# Nanobody design against a gluconate 2-dehydrogenase subunit 3 family protein

The target is a gluconate 2-dehydrogenase subunit 3 family protein from Roseobacteraceae.

Target sequence: MFQPDRISRRAAILNTLAAFFAAVSGLPGHAQQVSATIDADTLAAFVDILLPADDLSPAASALGVPAELEEFGRDEPQFGRLLAVGTSWLNQTGSGPFHALTPGDQALVVDWMSRSDFNQIPRRFFHLVRLVSIELYYARPEAIAGFPVAVAPQPDGYPPPWS

Starting nanobody, numbered sequentially: QVQLVESGGGLVQAGGSLRLSCAASGSISDSFEIGWYRQAPGKQREVVATSFLSGSTKYADSVKGRFTISRDNDKNTVDLQMNNLKPEDTADYYCRARLFGGGVDFYDYWGQGTQVTVSS

This is the structural model for those sequences.
Amino acid sequence: MFQPDRISRRAAILNTLAAFFAAVSGLPGHAQQVSATIDADTLAAFVDILLPADDLSPAASALGVPAELEEFGRDEPQFGRLLAVGTSWLNQTGSGPFHALTPGDQALVVDWMSRSDFNQIPRRFFHLVRLVSIELYYARPEAIAGFPVAVAPQPDGYPPPWS
Amino acid sequence: QVQLVESGGGLVQAGGSLRLSCAASGSISDSFEIGWYRQAPGKQREVVATSFLSGSTKYADSVKGRFTISRDNDKNTVDLQMNNLKPEDTADYYCRARLFGGGVDFYDYWGQGTQVTVSS
């Protein structure tokens, strides 16, 4: 059975975000004092490392995933702050902003984040952005064009491409 | 608590080479910025070379092509290979590390410095 329309998927994503922030008591206290805005170009570069283009599928940014992430950040303010702090952090990991680093350098930073301390901002950003991005990406027909259309397996049935 | 100790400074003839080494007393594998600064007599301290978490590097224009920074996370060292040295490279050289402290906080650590003198 196909997943429901966008309204039902949106509610499921929002419930997942709310549950996550309830379980971890929100962002660390110091992060809540940071005045930062979301860097859209860096967010796009990050999700494209997670969900890159291949022969069958476009990159996540080509399917509008970064803009949808920002919309969820407006609906769940703690997620929005995580996006702002996380993209600000990413912009400090190299000699220029993250989106201007080579794809190889970007991948090294993202790999480090995936193995970093679970209680720190880089790991939480990696985890939550990946979780939501996978849901948004694989809801689109273009991402599943090479699979049978009649049945989606389960709400979380597609493995991440980087695992 | 990280302590940084520089070594390798000394007197060298113009055109010569030196390798500075900075040894850390703790792990620097998570440092997002580690590098070398220098201060010549009567001048402000300036950045010479920086190594970032991404593996990218940045050099002052005056040293590009002559100096090379390298990081060894297994040995907890950062080195500066200085070639084709000029008298204007004479300075105290300092190692600096910025480590992630959790949340959005960073900790800055500085070494004591090592003197480089380039004679003509």

All structures and binding effects here are model predictions, not experimental findings.

## CDR3 at the interface

Problem 1. Is F100I/D105E worth making in the binder?

Solution. Not for binding, as little change is expected. The binder's Ile100 meets the target's Trp89, Gln120 and Pro122 just as Phe100 does, suggesting that an aliphatic side chain can serve here. The longer Glu105 loses the hydrogen bond from the binder's Asp105 to the target's His30. The starting design remains the running best.

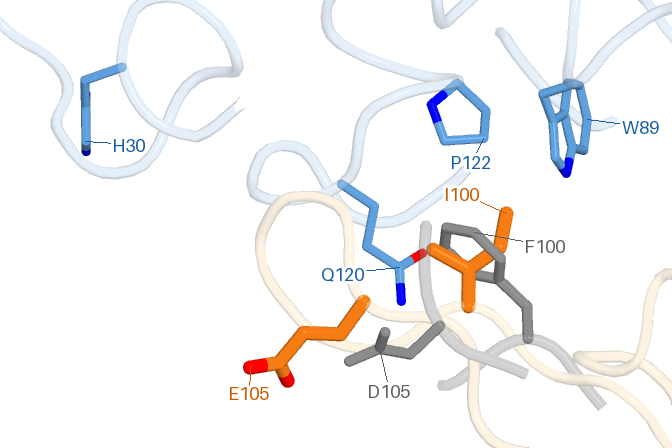
F100I/D105E near the target's His30, Trp89, Gln120 and Pro122, with old side chains gray, new ones orange and target residues blue. In every panel, a dashed line is a polar contact in that particular model; the description keeps to bonds found in a majority of the models.

## CDR2 and the target's Thr93 region

Problem 2. How does L53H change binding?

Solution. It is predicted to erode binding severely. The binder's Leu53 rests against the target's Trp89 and Trp112 and forms a backbone hydrogen bond with Thr93. With histidine, no reliable placement emerges. A polar ring probably suits this greasy spot less well than leucine does.

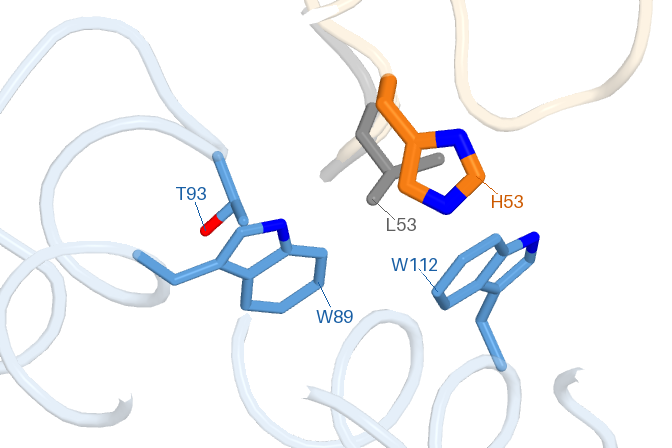
L53H, laid onto the earlier pose, beside the target's Trp89, Thr93 and Trp112.

Problem 3. Does S54N/F100W make a stronger binder, a weaker one, or no difference?

Solution. A much weaker one, by prediction. The binder's Ser54 hydrogen-bonds to the target's Thr93 backbone, while Phe100 lies against Trp89. Both replacements are bigger, and the variant's position becomes uncertain. Crowding is plausible, but neither substitution can be singled out.

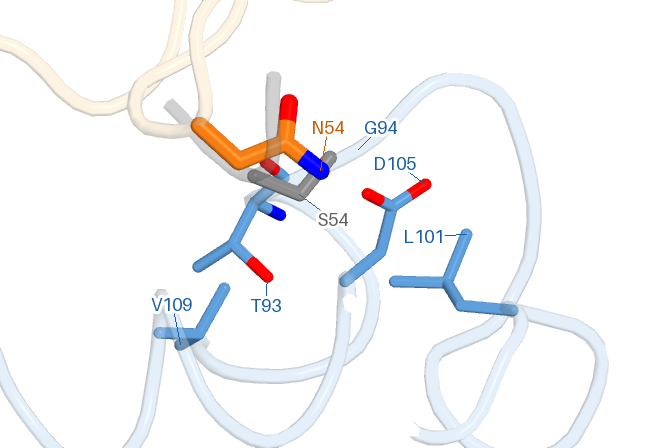
S54N with the target's Thr93, Gly94, Asp105 and Val109.

Problem 4. Is F52S/T57Y bad news for binding?

Solution. Yes, predicted binding suffers badly. The binder's Phe52 covers the target's Thr93, Gly94 and Ser95, whereas Thr57 only grazes Ser95. The variant has no dependable docking arrangement. Serine may be too small to replace that cover, though the added tyrosine could also interfere.

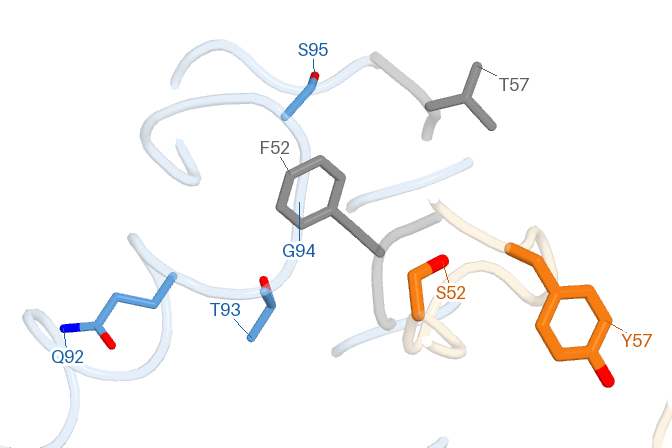
F52S/T57Y near the target's Gln92, Thr93, Gly94 and Ser95.

Problem 5. Does S29Y/L53T/T57K leave affinity intact?

Solution. No, computed affinity drops sharply, and the complex cannot be modelled with confidence. The binder's Ser29 and Thr57 have little contact to lose. Suspicion therefore falls on Thr53, which is shorter and more polar than the leucine touching the target's tryptophans, although its effect is not isolated.

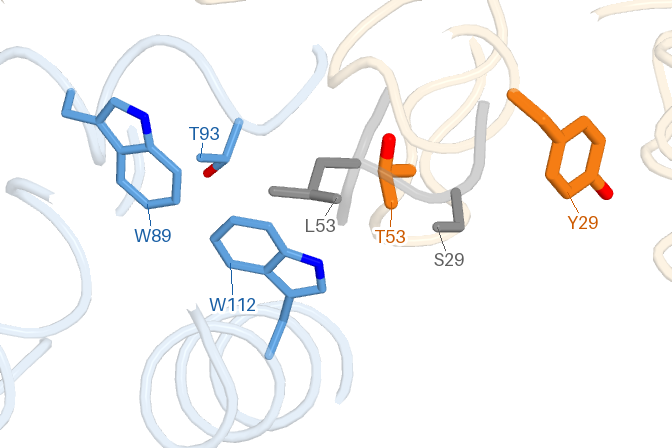
L53T and S29Y, laid onto the earlier pose, with the target's Trp89, Thr93 and Trp112.

Problem 6. Is F52Y/L53D/F106K worth trying?

Solution. Probably not, since binding is predicted to fall steeply. No convincing pose remains. Tyr52 preserves the binder's ring, but charges replace both Leu53 and Phe106, the CDR3 residue lying against the target's Gln92. Burying a charge is costly, so Asp53 is a reasonable suspect, in line with the other polar replacements there.

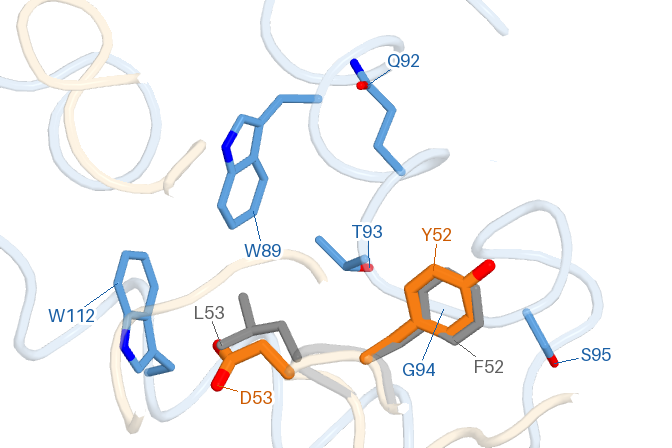
F52Y/L53D, laid onto the earlier pose, near the target's Trp89, Thr93, Ser95 and Trp112.

## The loops around the target's Trp89 and Gln92

Problem 7. Briefly, what does F32Y/F100Y do to binding?

Solution. It leaves predicted binding about as it is. In CDR1, the binder's Tyr32 keeps the phenylalanine's contacts with the target's Trp89 and Gln92, adding Thr93 and a hydrogen bond to the Trp89 backbone. The binder's Tyr100 adds a hydrogen bond to the target's Ile121 backbone. These bonds may merely repay the cost of taking polar groups out of water. The running best is unchanged.

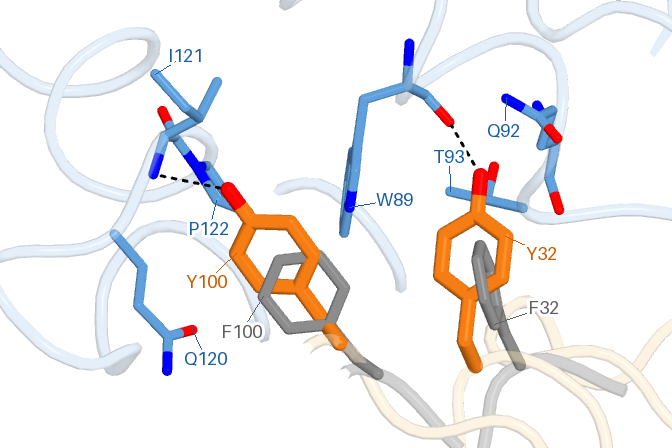
F32Y/F100Y with the target's Trp89, Gln92, Thr93 and Ile121.

Problem 8. Where does F52V/F100R/D105N belong: stronger, weaker or unchanged?

Solution. Far weaker, according to the model, which cannot settle on a pose. The binder loses its rings against the target's Thr93 region and Trp89, along with the charge on its partner for His30. Lost hydrophobic packing is a likely cause, but the three effects cannot be separated.

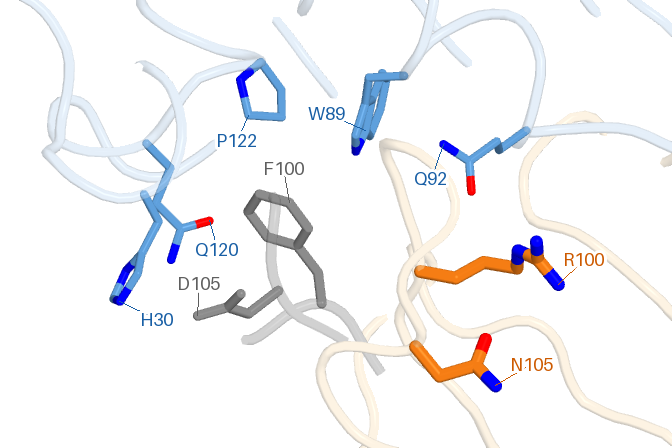
F100R/D105N, laid onto the earlier pose, near the target's His30, Trp89, Gln120 and Pro122.

Problem 9. Does S54Y/G102R/G103S spell trouble for binding?

Solution. Yes, a large loss is predicted, with no trustworthy placement. Tyrosine may overfill the space the binder's Ser54 occupies beside the target's Thr93. The binder's Gly102 and Gly103 only brush the target's Gln120 and Ile121, though replacing both could restrict the shape of CDR3.

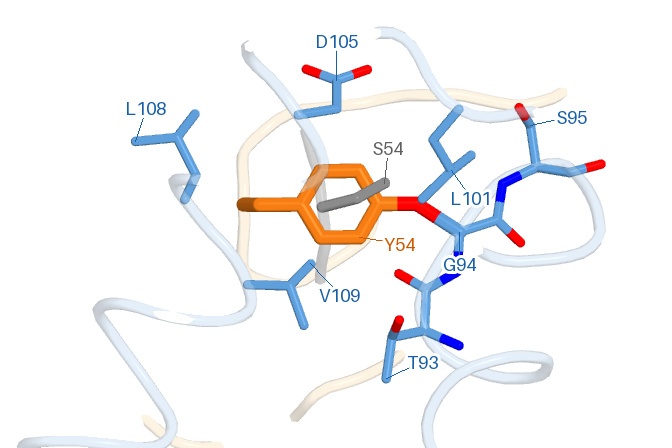
S54Y among the target's Thr93, Asp105, Leu108 and Val109.

Problem 10. Does affinity survive F32R?

Solution. Yes, modelled affinity is essentially intact. The binder's Arg32 gives up the phenylalanine's contact with the target's Trp89, but stays against Gln92 and hydrogen-bonds to it. A long polar side chain apparently serves about as well as a ring here. The starting design is still the running best.

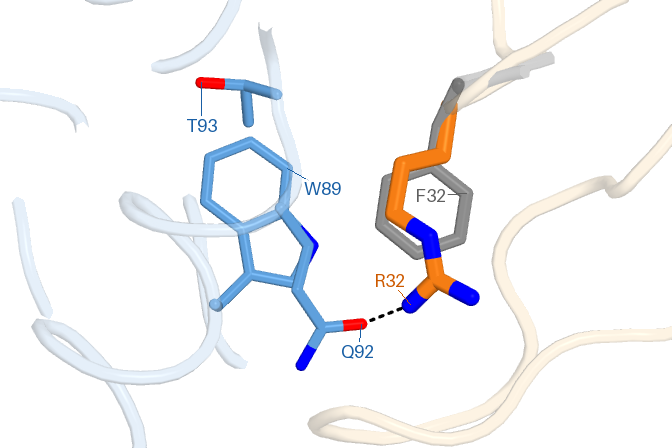
F32R beside the target's Trp89, Gln92 and Thr93.

Problem 11. Is there any benefit in F32K/F52Y/G102R?

Solution. Probably, yes: a gain in binding is predicted. The binder's Lys32 touches the target's Gln92 but not Trp89, Tyr52 retains the cover over Thr93 to Ser95, and Arg102 finds no lasting partner. The binder's Phe100 leaves the target's Gln120 and Pro122, and the hydrogen bond to His30 disappears. These contacts do not explain the gain. All three substitutions carry forward into the new running best.

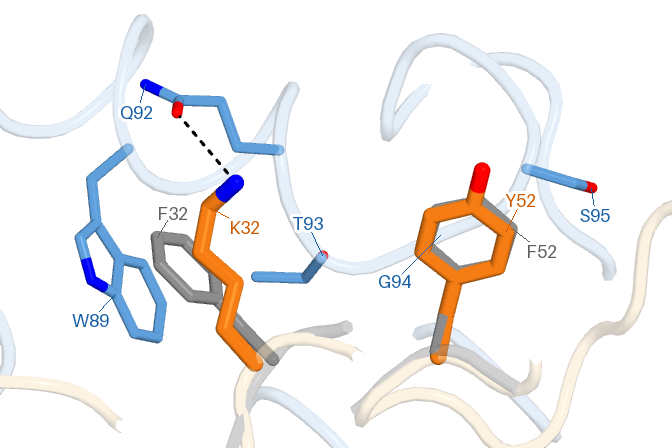
F32K/F52Y with the target's Trp89, Gln92, Thr93, Gly94 and Ser95.

Problem 12. What effect does S54G/R102S have on binding?

Solution. It boosts predicted binding, and the binder shifts position. Its Gly54 lacks the serine's hydrogen bonds to the target's Thr93 and only skims the target's Asp105 and Leu108, while its Ser102 lightly touches Gln120. The binder's Asp30 trades a hydrogen bond to the target's Trp112 for a salt bridge with Arg115. Its Lys32 now bonds to the target's Gln92 backbone and lies against Thr93, which Tyr52 leaves.

Smaller side chains may permit this reseating, consistent with the losses when position 54 is enlarged, but the credit belongs to the pair. This variant becomes the running best.

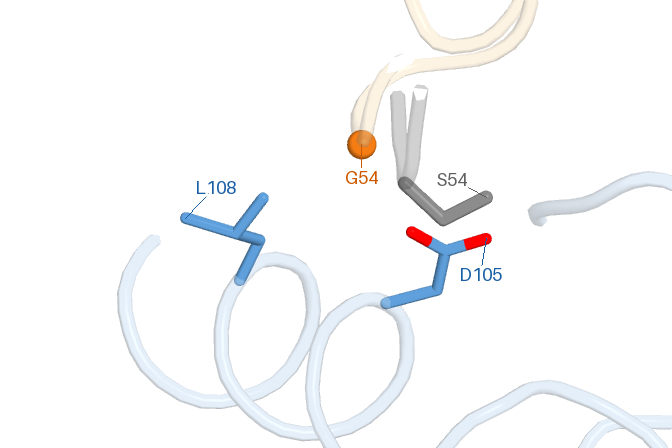
S54G near the target's Asp105 and Leu108, with the old binder laid onto the new pose.

## CDR1 and CDR3 in the shifted pose

Problem 13. Is the E33I variant a stronger, weaker or equivalent binder?

Solution. It is predicted to be much weaker, with no credible docking. The binder's Glu33 has no persistent target contact, so the contacts offer no explanation. It may help shape the binding loops in a way that branched, nonpolar isoleucine cannot.

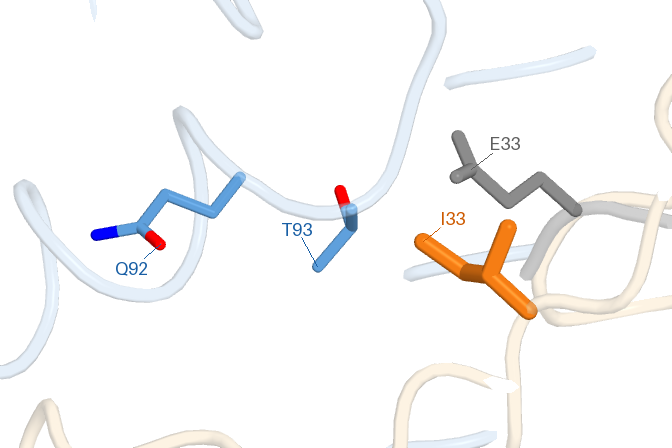
E33I with the target's Gln92 and Thr93.

Problem 14. Is L99D/F100A/D105S harmful to binding?

Solution. Yes, computed binding suffers greatly. The binder's Phe100 packs against the target's Trp89, Thr93 and Trp112, whereas Ala100 keeps only the Trp112 packing, plus a backbone hydrogen bond to Trp89. The binder's Asp99 and Ser105 make no stable contact. The pose moves again, breaking the salt bridge to the target's Arg115 and the binder's Leu53 contact with Leu108. Removing the ring may be responsible, though the other substitutions could contribute.

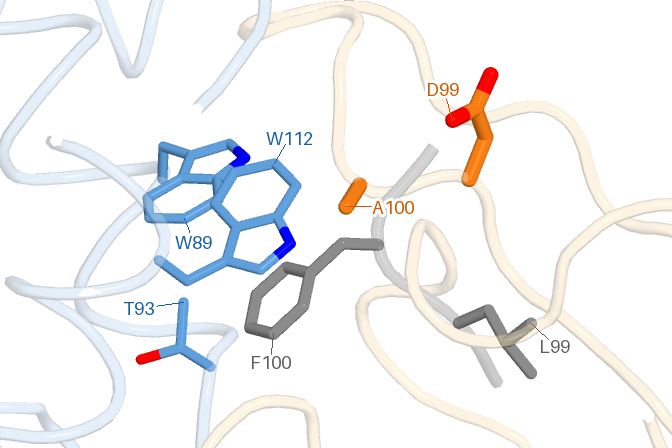
L99D/F100A near the target's Trp89, Thr93 and Trp112.

Problem 15. Does D30Y leave affinity where it is?

Solution. No, predicted affinity increases. The binder's Asp30 touches the target's Trp112 and pairs with Arg115. Tyr30 gives up that salt bridge, stays against Trp112 and hydrogen-bonds to the target's Asp111. An aromatic ring with a hydroxyl plausibly suits this neighboring tryptophan and carboxylate better. Elsewhere, the binder's Phe106 gains contact with the target's Thr93, while its Ser56 and Lys58 lose contacts. D30Y joins the running best.

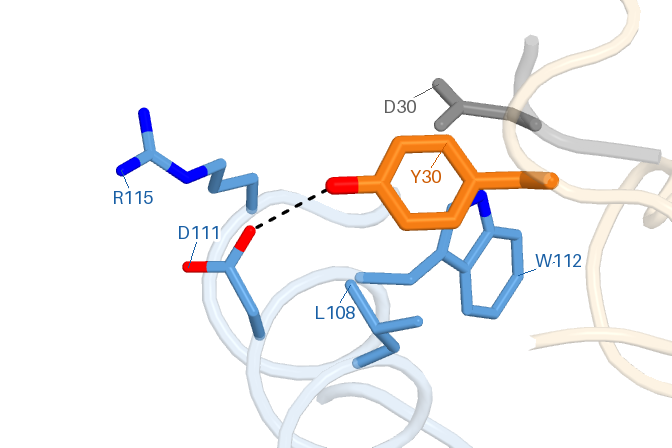
D30Y with the target's Leu108, Asp111, Trp112 and Arg115.

## What the target wants from a binder

The best design overall carries D30Y/F32K/F52Y/S54G/G102S. It is predicted to bind far better than the start, with moderate confidence in its interface.

Final sequence: QVQLVESGGGLVQAGGSLRLSCAASGSISYSKEIGWYRQAPGKQREVVATSYLGGSTKYADSVKGRFTISRDNDKNTVDLQMNNLKPEDTADYYCRARLFGSGVDFYDYWGQGTQVTVSS

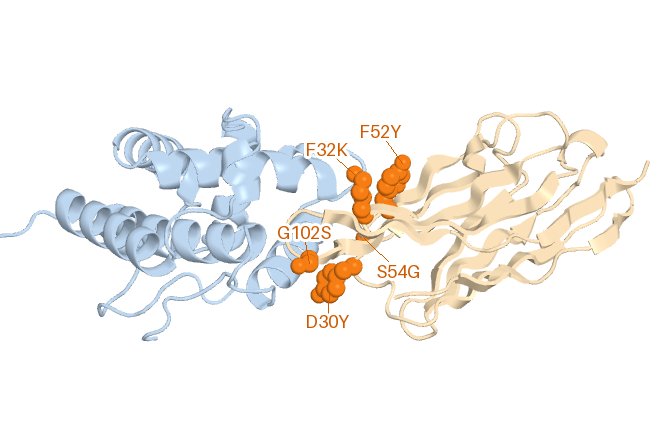
The final complex, with the target pale blue, the binder pale orange and side chains that differ from the start as orange spheres.

The predictions favor hydrophobic cover for the target's helical surface. The binder's Leu53 meets Leu108 and Val109, its Phe100 meets Thr93 and Trp112, its Val104 meets His30, Trp89 and Ile121, and its Phe106 meets Trp89, Gln92 and Thr93. Isoleucine and tyrosine also appear acceptable at position 100 in the starting pose.

Around this patch, the predictions favor the binder's Tyr30 against the target's Asp111 and Trp112, and a ring at position 52 over Ser95. Position 32 accepts a ring or a long basic side chain near the target's Gln92. The best design also has small residues at binder positions 54 and 102.

The predictions argue against a polar residue at binder position 53 and against replacing Glu33 with isoleucine. With less certainty, since these substitutions come in combinations, they also discourage enlarging position 54, shrinking position 52, and placing alanine, arginine or tryptophan at position 100.